# Shaping a nanobody against CheW

Let's begin with the starting design, a 117-residue nanobody that rests all three of its CDR loops against the chemotaxis protein CheW from Alphaproteobacteria. Every structure and change in binding you'll meet comes from computation, not experiment.

The target: MTTSHNQIGKPAQNDNRGEGNGRELVAFRIGEQEFCVDIMSVREIRGWTPATPIPHAPSYVNGVINLRGAVLPIVDLAARLGFPKTQPTARSVIIVARSQQQLFGLLVDAVSDILTVTDDALQPPPDMATEFAKQFVRGVMALEGRMVSLIATDNVLPQLRDAA

The starting binder: QVQLQESGGGLVQPGGSLRLSCAASGSISSINFEGWYRQAPGKQRELVAAILLKRFTEYADSVKGRFTISRDNAKNTVYLQMNSLKPEDTAVYYCTAGNYTRGIDYWGQGTQVTVSS

A model of the two together, with the target as the first chain:
């Protein structure tokens, strides 16, 4: 038997073994605000495609897509954080992530770059965010004139098993 | 300003292999997308393979499992390893660089790949 397992995300696991001690984060935008997620949670990044709506799903679930035979729920991250729902465009991006053994997509407005930071760069979330949004943000970082919020990836997972 | 230089094209028999190289020079700090496009006679350019953020890869369905994109960060060079080549892979291959959201900013001059018995 040839090795038949799909190797999604496999090359990313070995790229930075010798380059430094920093934590790598994928930076992206929702409107004028900048966010990030830990790169170890990210399996791939792809352009937006329309999602199939799920009846009775939470409003922040944009729908599902078929990713190489797997059904992938798409979280509208703006909506998840309590902002107005995303109006997706051809420039919109899906960040495919895994958390708690669940694979899901994050719909965002654009990707920026990979940030390398140390643990001491992370500060508690500021009080300027809504109390609702703060549950989804692990902390914030001020990086060379940028304010970047680290998403608590486990907390943005879609809650699909409670469908009515 | 970025300049892209391709190399490694040529004539190869079906089932053979080639490795394309794309050396980048100049400032690339704003670039987050690097890739290979190809154009066969009478056809539109199509994406072959891409690497986003120097980490995440994407392939056209027609080349998955046969082609591999990679990069050497020290040399600012992107490679396309092409295995199990078919006559349908015959095209001019272009190295590209740009921003994933905004589009492609830079194109190489192209290198011919011909797969023929």
């Amino acid at each position: 038997m040839t090795t038949s397992h799909n190797q999604i995300g496999k090359p990313a696991q070995n790229d930075n073994r010798g380059e430094g001690n920093g934590r790598e984060l994928v930076a992206f935008r929702i409107g004028e605000q900048e966010f990030c997620v830990d790169i170890m949670s990210v399996r791939e990044i792809r352009g937006w495609t329309p999602a199939t709506p799920i009846p009775h799903a939470p409003s922040y679930v944009n729908g599902v897509i078929n990713l190489r035979g797997a059904v992938l729920p798409i979280v509208d991250l703006a909506a998840r954080l309590g902002f107005p729902k995303t109006q997706p465009t051809a420039r919109s991006v899906i960040i495919v992530a895994r958390s708690q053994q669940q694979l899901f997509g994050l719909l965002v407005d654009a990707v920026s770059d990979i940030l390398t930071v140390t643990d001491d760069a992370l500060q508690p979330p500021p009080d300027m965010a809504t109390e609702f949004a703060k549950q989804f943000v692990r902390g914030v970082m001020a990086l060379e004139g940028r304010m970047v919020s680290l998403i608590a990836t486990d907390n943005v997972l879609p809650q699909l098993r409670d469908a009515a | 300003q970025v300049q892209l230089q391709e190399s490694g094209g040529g004539l190869v028999q079906p089932g053979g292999s080639l490795r394309l190289s794309c050396a980048a020079s100049g400032s690339i700090s704003s670039i987050n997308f690097e890739g290979w496009y190809r154009q066969a006679p009478g056809k539109q350019r199509e994406l072959v393979a891409a690497i986003l953020l120097k980490r995440f890869t994407e392939y056209a369905d027609s080349v998955k499992g046969r082609f591999t994109i990679s990069r050497d960060n020290a040399k600012n060079t992107v490679y396309l390893q092409m295995n199990s080549l078919k006559p349908e892979d015959t095209a001019v291959y272009y190295c590209t660089a740009g921003n994933y959201t905004r589009g492609i900013d830079y194109w190489g001059q192209g290198t011919q790949v011909t797969v023929s018995s």

We number straight along each chain, without an antibody scheme. In the binder's CDR1, Asn32 hydrogen-bonds to the backbone of target Ser112. In CDR2, Leu52, Leu53 and Phe56 cover a largely hydrophobic patch that includes target Val26, Ile45 and Ile114, while Arg55 forms a salt bridge with target Glu24. In CDR3, Tyr100 and Thr101 reach target Arg46, Gly47, Arg91, Val93 and Ala110.

Each design makes one swap in the binder, starting from the best so far, the incumbent.

## 1. Tyr100 to Leu

Were the binder to swap Tyr100 for Leu, the predicted result would be a loss of binding. This CDR3 tyrosine lies against target Arg46 and Val93 and hydrogen-bonds to the Gly47 backbone. Leucine has neither ring nor hydroxyl, and the model finds no convincing placement for the binder. Presumably that anchor matters here.

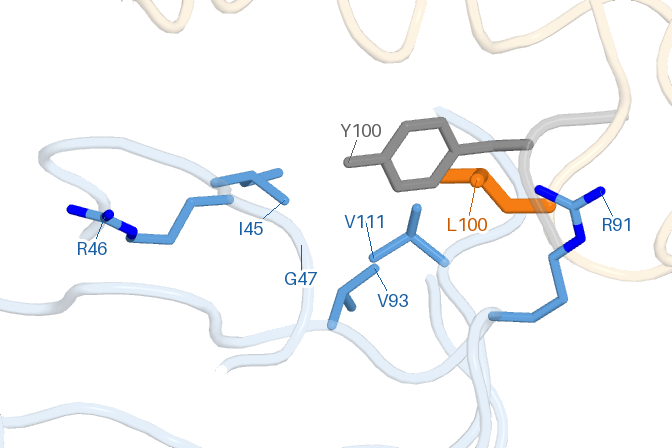
Tyr100 to Leu near target Arg46, Gly47 and Val93, with the old side chain gray, the new one orange and target residues blue. Here and below, any dashes link polar atoms that lie close in one sampled model; some don't hold up in repeat predictions, and the text doesn't count them.

## 2. Ile28 to Thr

Ile28 to Thr: predicted binding deteriorates versus the incumbent. This CDR1 isoleucine makes no lasting contact with the target, yet with the smaller, polar threonine the binding position becomes uncertain. The contacts don't tell us why.

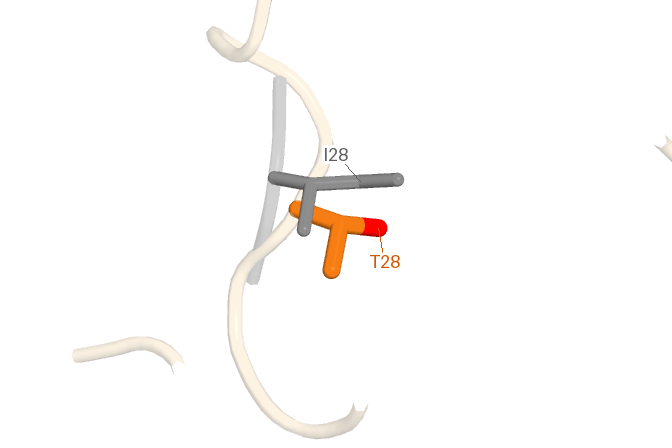
Ile28 to Thr, laid onto the earlier pose, with no target residue close enough to draw.

## 3. Leu52 to Ile

Swapping Leu52 for Ile likely makes a tighter binder. In CDR2, the leucine touches target Ile45, whereas the isoleucine touches target Ala12. Trading one hydrophobic contact for another doesn't obviously explain the gain, but this design becomes the incumbent.

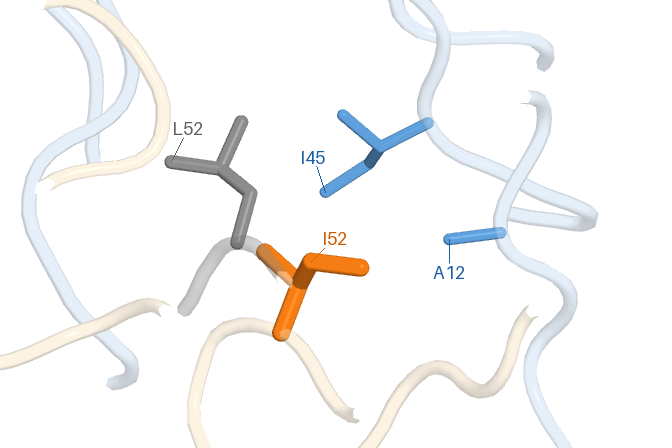
Leu52 to Ile beside target Ala12 and Ile45.

## 4. Tyr100 to Leu

Incorporating Tyr100 to Leu alongside Ile52 is expected to reduce affinity sharply. The tyrosine now contacts target Ile45, Arg46, Val93 and Val111, still with its hydrogen bond to Gly47. With leucine, no reliable complex emerges, again suggesting that this design leans on that anchor.

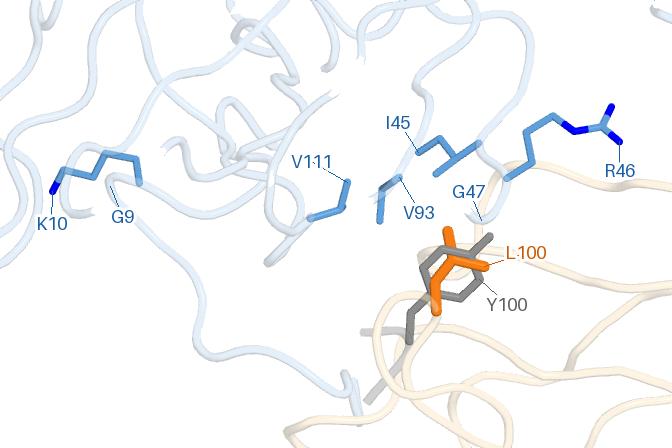
Tyr100 to Leu among target Ile45, Arg46, Gly47, Val93 and Val111.

## 5. Asp105 to Asn

According to the structural model, swapping Asp105 for Asn greatly decreases binding. This CDR3 aspartate has no consistent target partner, yet neutralizing it leaves the binder without a dependable placement. Its charge may support the loop's shape, but the contacts offer no explanation.

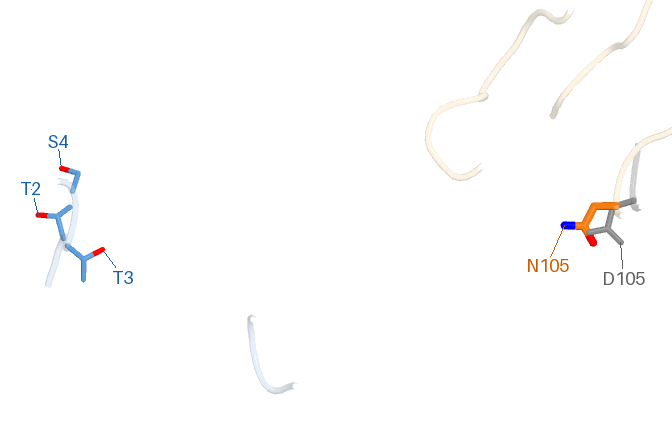
Asp105 to Asn near target Thr2, Thr3 and Ser4.

## 6. Ile104 to Phe

Think of Ile104 to Phe as a predicted upgrade to binding. In CDR3, the isoleucine only grazes target Thr3, and the phenylalanine only grazes target Arg91, but the whole binder shifts.

Binder Asn32 gains a hydrogen bond to the backbone of target Val111, Leu53 also reaches Val111, and Ile52 meets target Ile45. Meanwhile, Tyr100 loses its bond to target Gly47, and Thr101 leaves target Arg91. The benefit plausibly comes from this reseating, and we carry Phe104 forward.

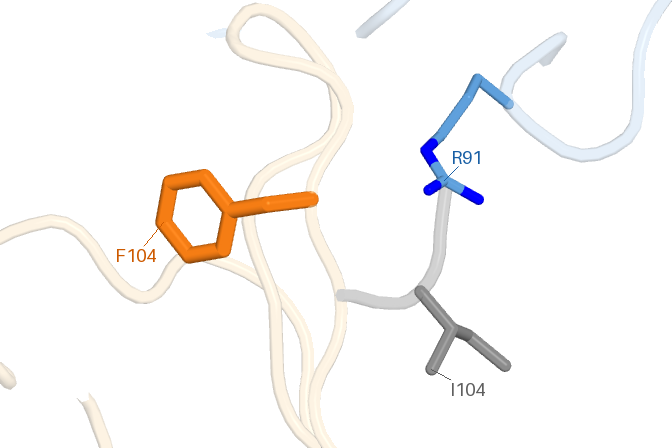
Ile104 to Phe near target Arg91, with the old binder laid onto the new pose.

## 7. Leu53 to Glu

Were the binder to take Glu in place of Leu53, we would expect a large loss of binding. This CDR2 leucine nestles against target Val111, Asp113 and Ile114, and the glutamate version finds no convincing fit. A negative charge probably sits badly between hydrophobic side chains and an aspartate.

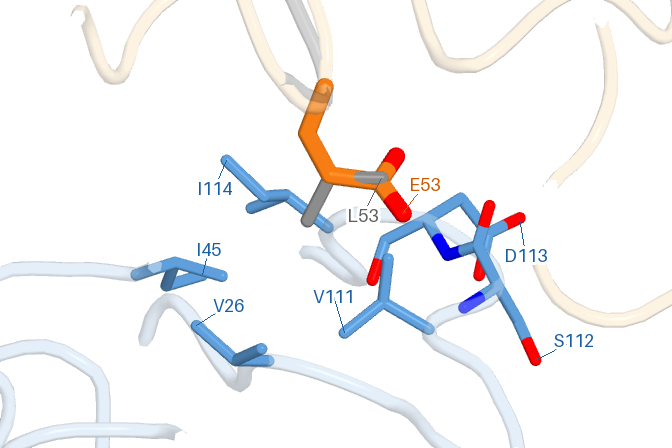
Leu53 to Glu, laid onto the earlier pose, beside target Val111, Asp113 and Ile114.

## 8. Gly103 to Ile

Gly103 to Ile: computed binding deteriorates steeply versus the incumbent. This CDR3 glycine hydrogen-bonds through its backbone to target Arg91, which the isoleucine merely brushes. A bulky, branched side chain may keep the loop from approaching closely.

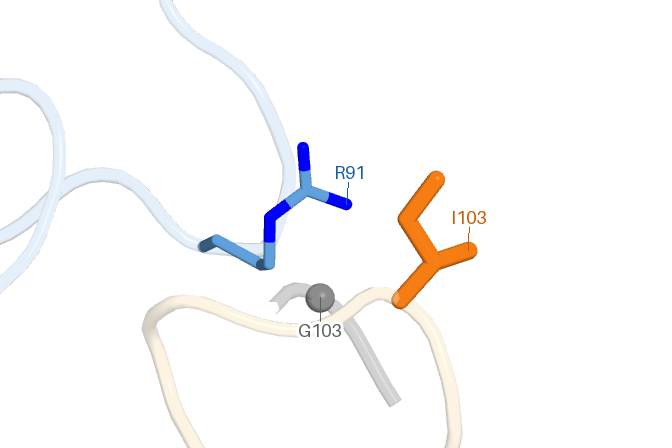
Gly103 to Ile beside target Arg91.

## 9. Ile52 to Tyr

Swapping Ile52 for Tyr likely makes a much tighter binder. Isoleucine reaches only target Ile45. Tyrosine keeps that contact, adds target Arg46 and Val93, and hydrogen-bonds to the Gly47 backbone. Its ring offers a broad surface, and its hydroxyl suits an exposed backbone group.

Notice that this is the job binder Tyr100 once did, now done from CDR2. Tyr100 itself loses contact with target Ala110 and Val111. We have a new incumbent.

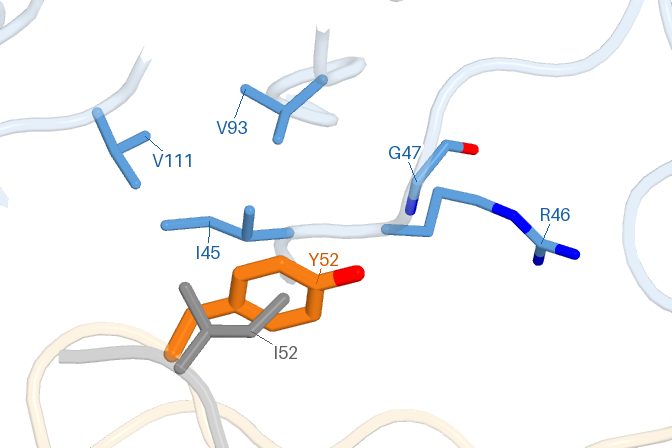
Ile52 to Tyr among target Ile45, Arg46, Gly47 and Val93.

## 10. Tyr100 to Leu

Incorporating Tyr100 to Leu alongside Tyr52 and Phe104 is predicted to boost affinity. The tyrosine here touches target Arg91 and Val93. Leucine keeps only Arg91, and a salt bridge between binder Asp105 and that arginine disappears, so the contacts alone don't explain the gain.

Why does a swap that hurt twice now help? A reasonable inference is that Tyr52 supplies the anchor, leaving a second large ring unnecessary and perhaps crowded. Leu100 joins the incumbent.

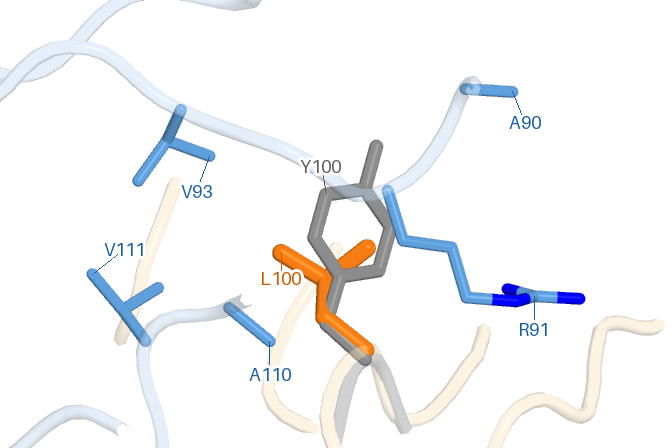
Tyr100 to Leu near target Arg91 and Val93.

## 11. Leu53 to Phe

According to the model, swapping Leu53 for Phe strongly decreases binding. The leucine lies along target Val111, Ser112, Asp113 and Ile114, and with phenylalanine the binder has no trustworthy placement. Taken with the glutamate result, this suggests a site that selects for size and shape as well as hydrophobicity.

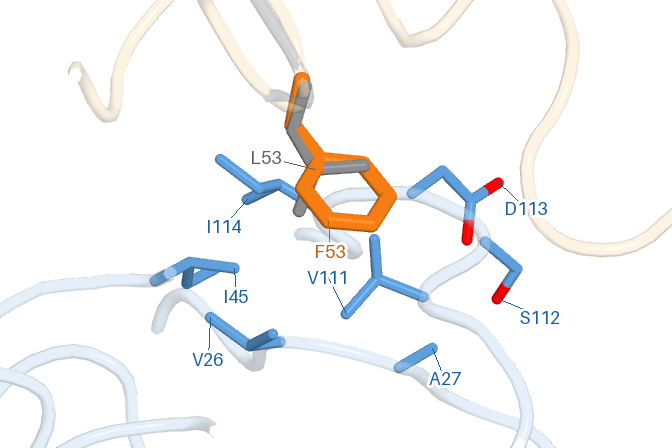
Leu53 to Phe, laid onto the earlier pose, along target Val111 to Ile114.

## 12. Gly103 to Ala

Think of Gly103 to Ala as a roughly neutral swap for predicted binding. Glycine's backbone hydrogen bond to target Arg91 gives way to a packing contact with the same residue. There seems to be room for a methyl group, though not for isoleucine. The incumbent keeps glycine.

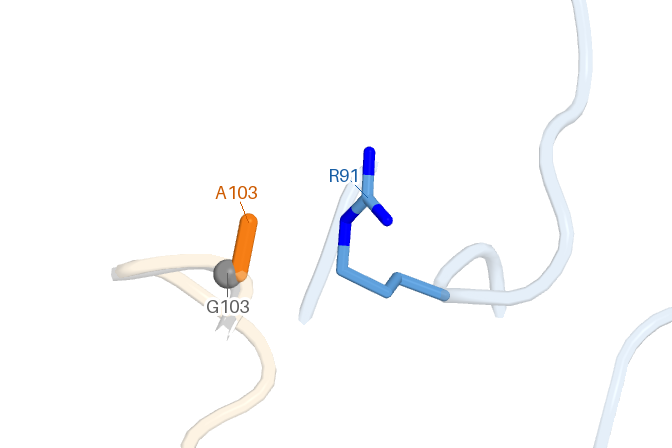
Gly103 to Ala beside target Arg91.

## 13. Arg55 to Lys

Were the binder to swap Arg55 for Lys, predicted binding would stay about the same. The CDR2 arginine pairs with target Glu24 and leans on Ile114. Lysine lacks the salt bridge but touches both target Ile39 and Ile114, so that particular bridge appears dispensable. Arginine stays.

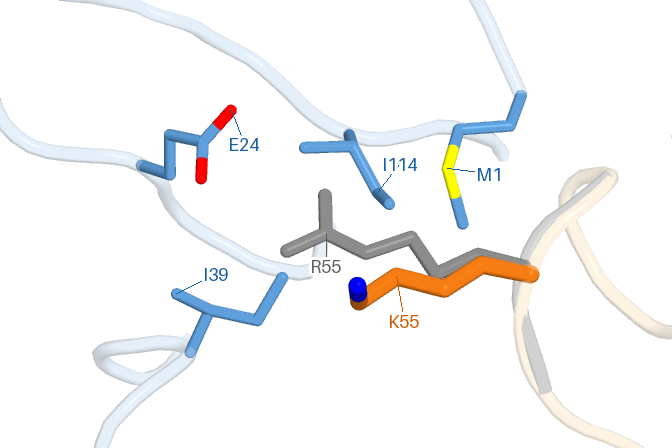
Arg55 to Lys near target Glu24, Ile39 and Ile114.

## 14. Phe104 to Ile

Phe104 to Ile: modelled binding deteriorates versus the incumbent. Phenylalanine skims target Arg91, while isoleucine makes no persistent contact. This reversal supports keeping the ring, although so light a touch suggests its effect is partly indirect.

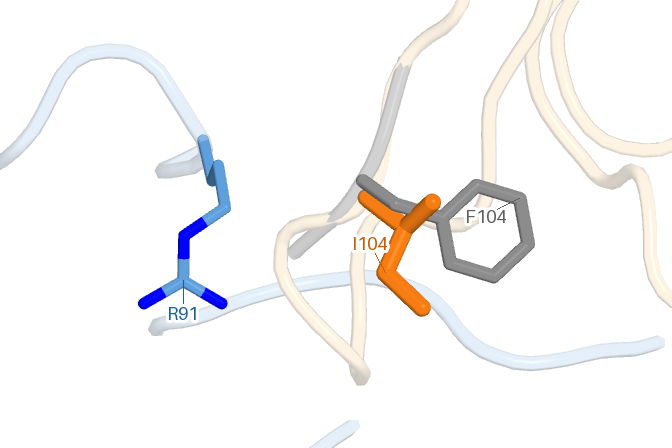
Phe104 to Ile near target Arg91.

## 15. Arg55 to Phe

Swapping Arg55 for Phe likely makes a far looser binder. The ring keeps the contact with target Ile114 but loses the salt bridge to Glu24. Since lysine manages without that bridge, what probably matters is a flexible, positively charged side chain near the acidic residue.

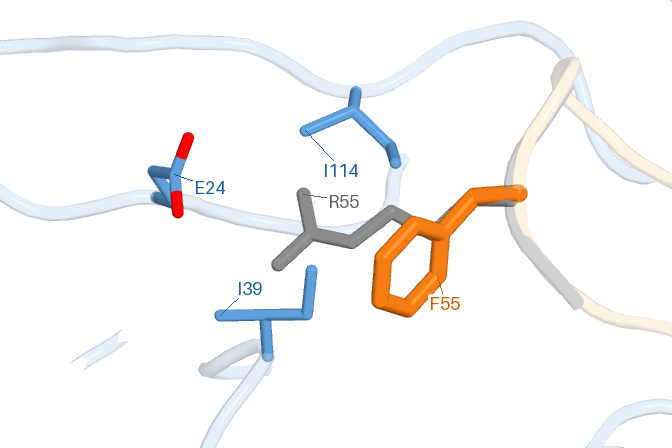
Arg55 to Phe near target Glu24, Ile39 and Ile114.

## What CheW wants from a binder

Design 10 is the best overall, with a confidently modelled interface and far better predicted binding than the start. It carries Tyr52, Leu100 and Phe104.

Its sequence: QVQLQESGGGLVQPGGSLRLSCAASGSISSINFEGWYRQAPGKQRELVAAIYLKRFTEYADSVKGRFTISRDNAKNTVYLQMNSLKPEDTAVYYCTAGNLTRGFDYWGQGTQVTVSS

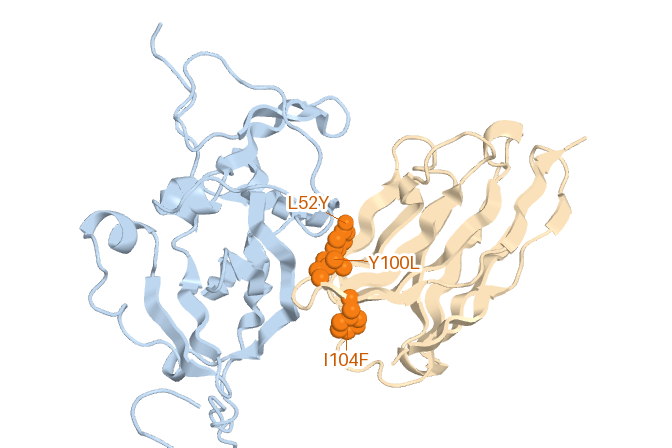
The final complex, with the target pale blue, the binder pale orange and side chains that differ from the start as orange spheres.

The predictions favor an interface built around CDR2. Binder position 52 does best with a tyrosine that covers target Ile45, Arg46 and Val93 and bonds to the Gly47 backbone. Position 53 favors leucine along target Val111 to Ile114, and position 55 a long, positive side chain near target Glu24.

Around these, binder Phe56 fills the patch at target Val26, Ile39, Val42 and Ile45, Asn32 and Glu58 bond to target backbone, and Thr101 meets target Arg29, Ala110 and Ser112. None of those four binder positions is varied here, nor is framework Lys64, which sits near the like-charged target Arg68.

In CDR3, facing target Arg91, the predictions favor glycine or alanine at 103, phenylalanine at 104, and leucine at 100, the last only in the design that already has Tyr52 and Phe104. They argue against a negative charge or a ring at 53, phenylalanine at 55 and bulk at 103. They also advise care with binder Ile28 and Asp105, where swaps cost predicted binding even without a steady target contact to lose.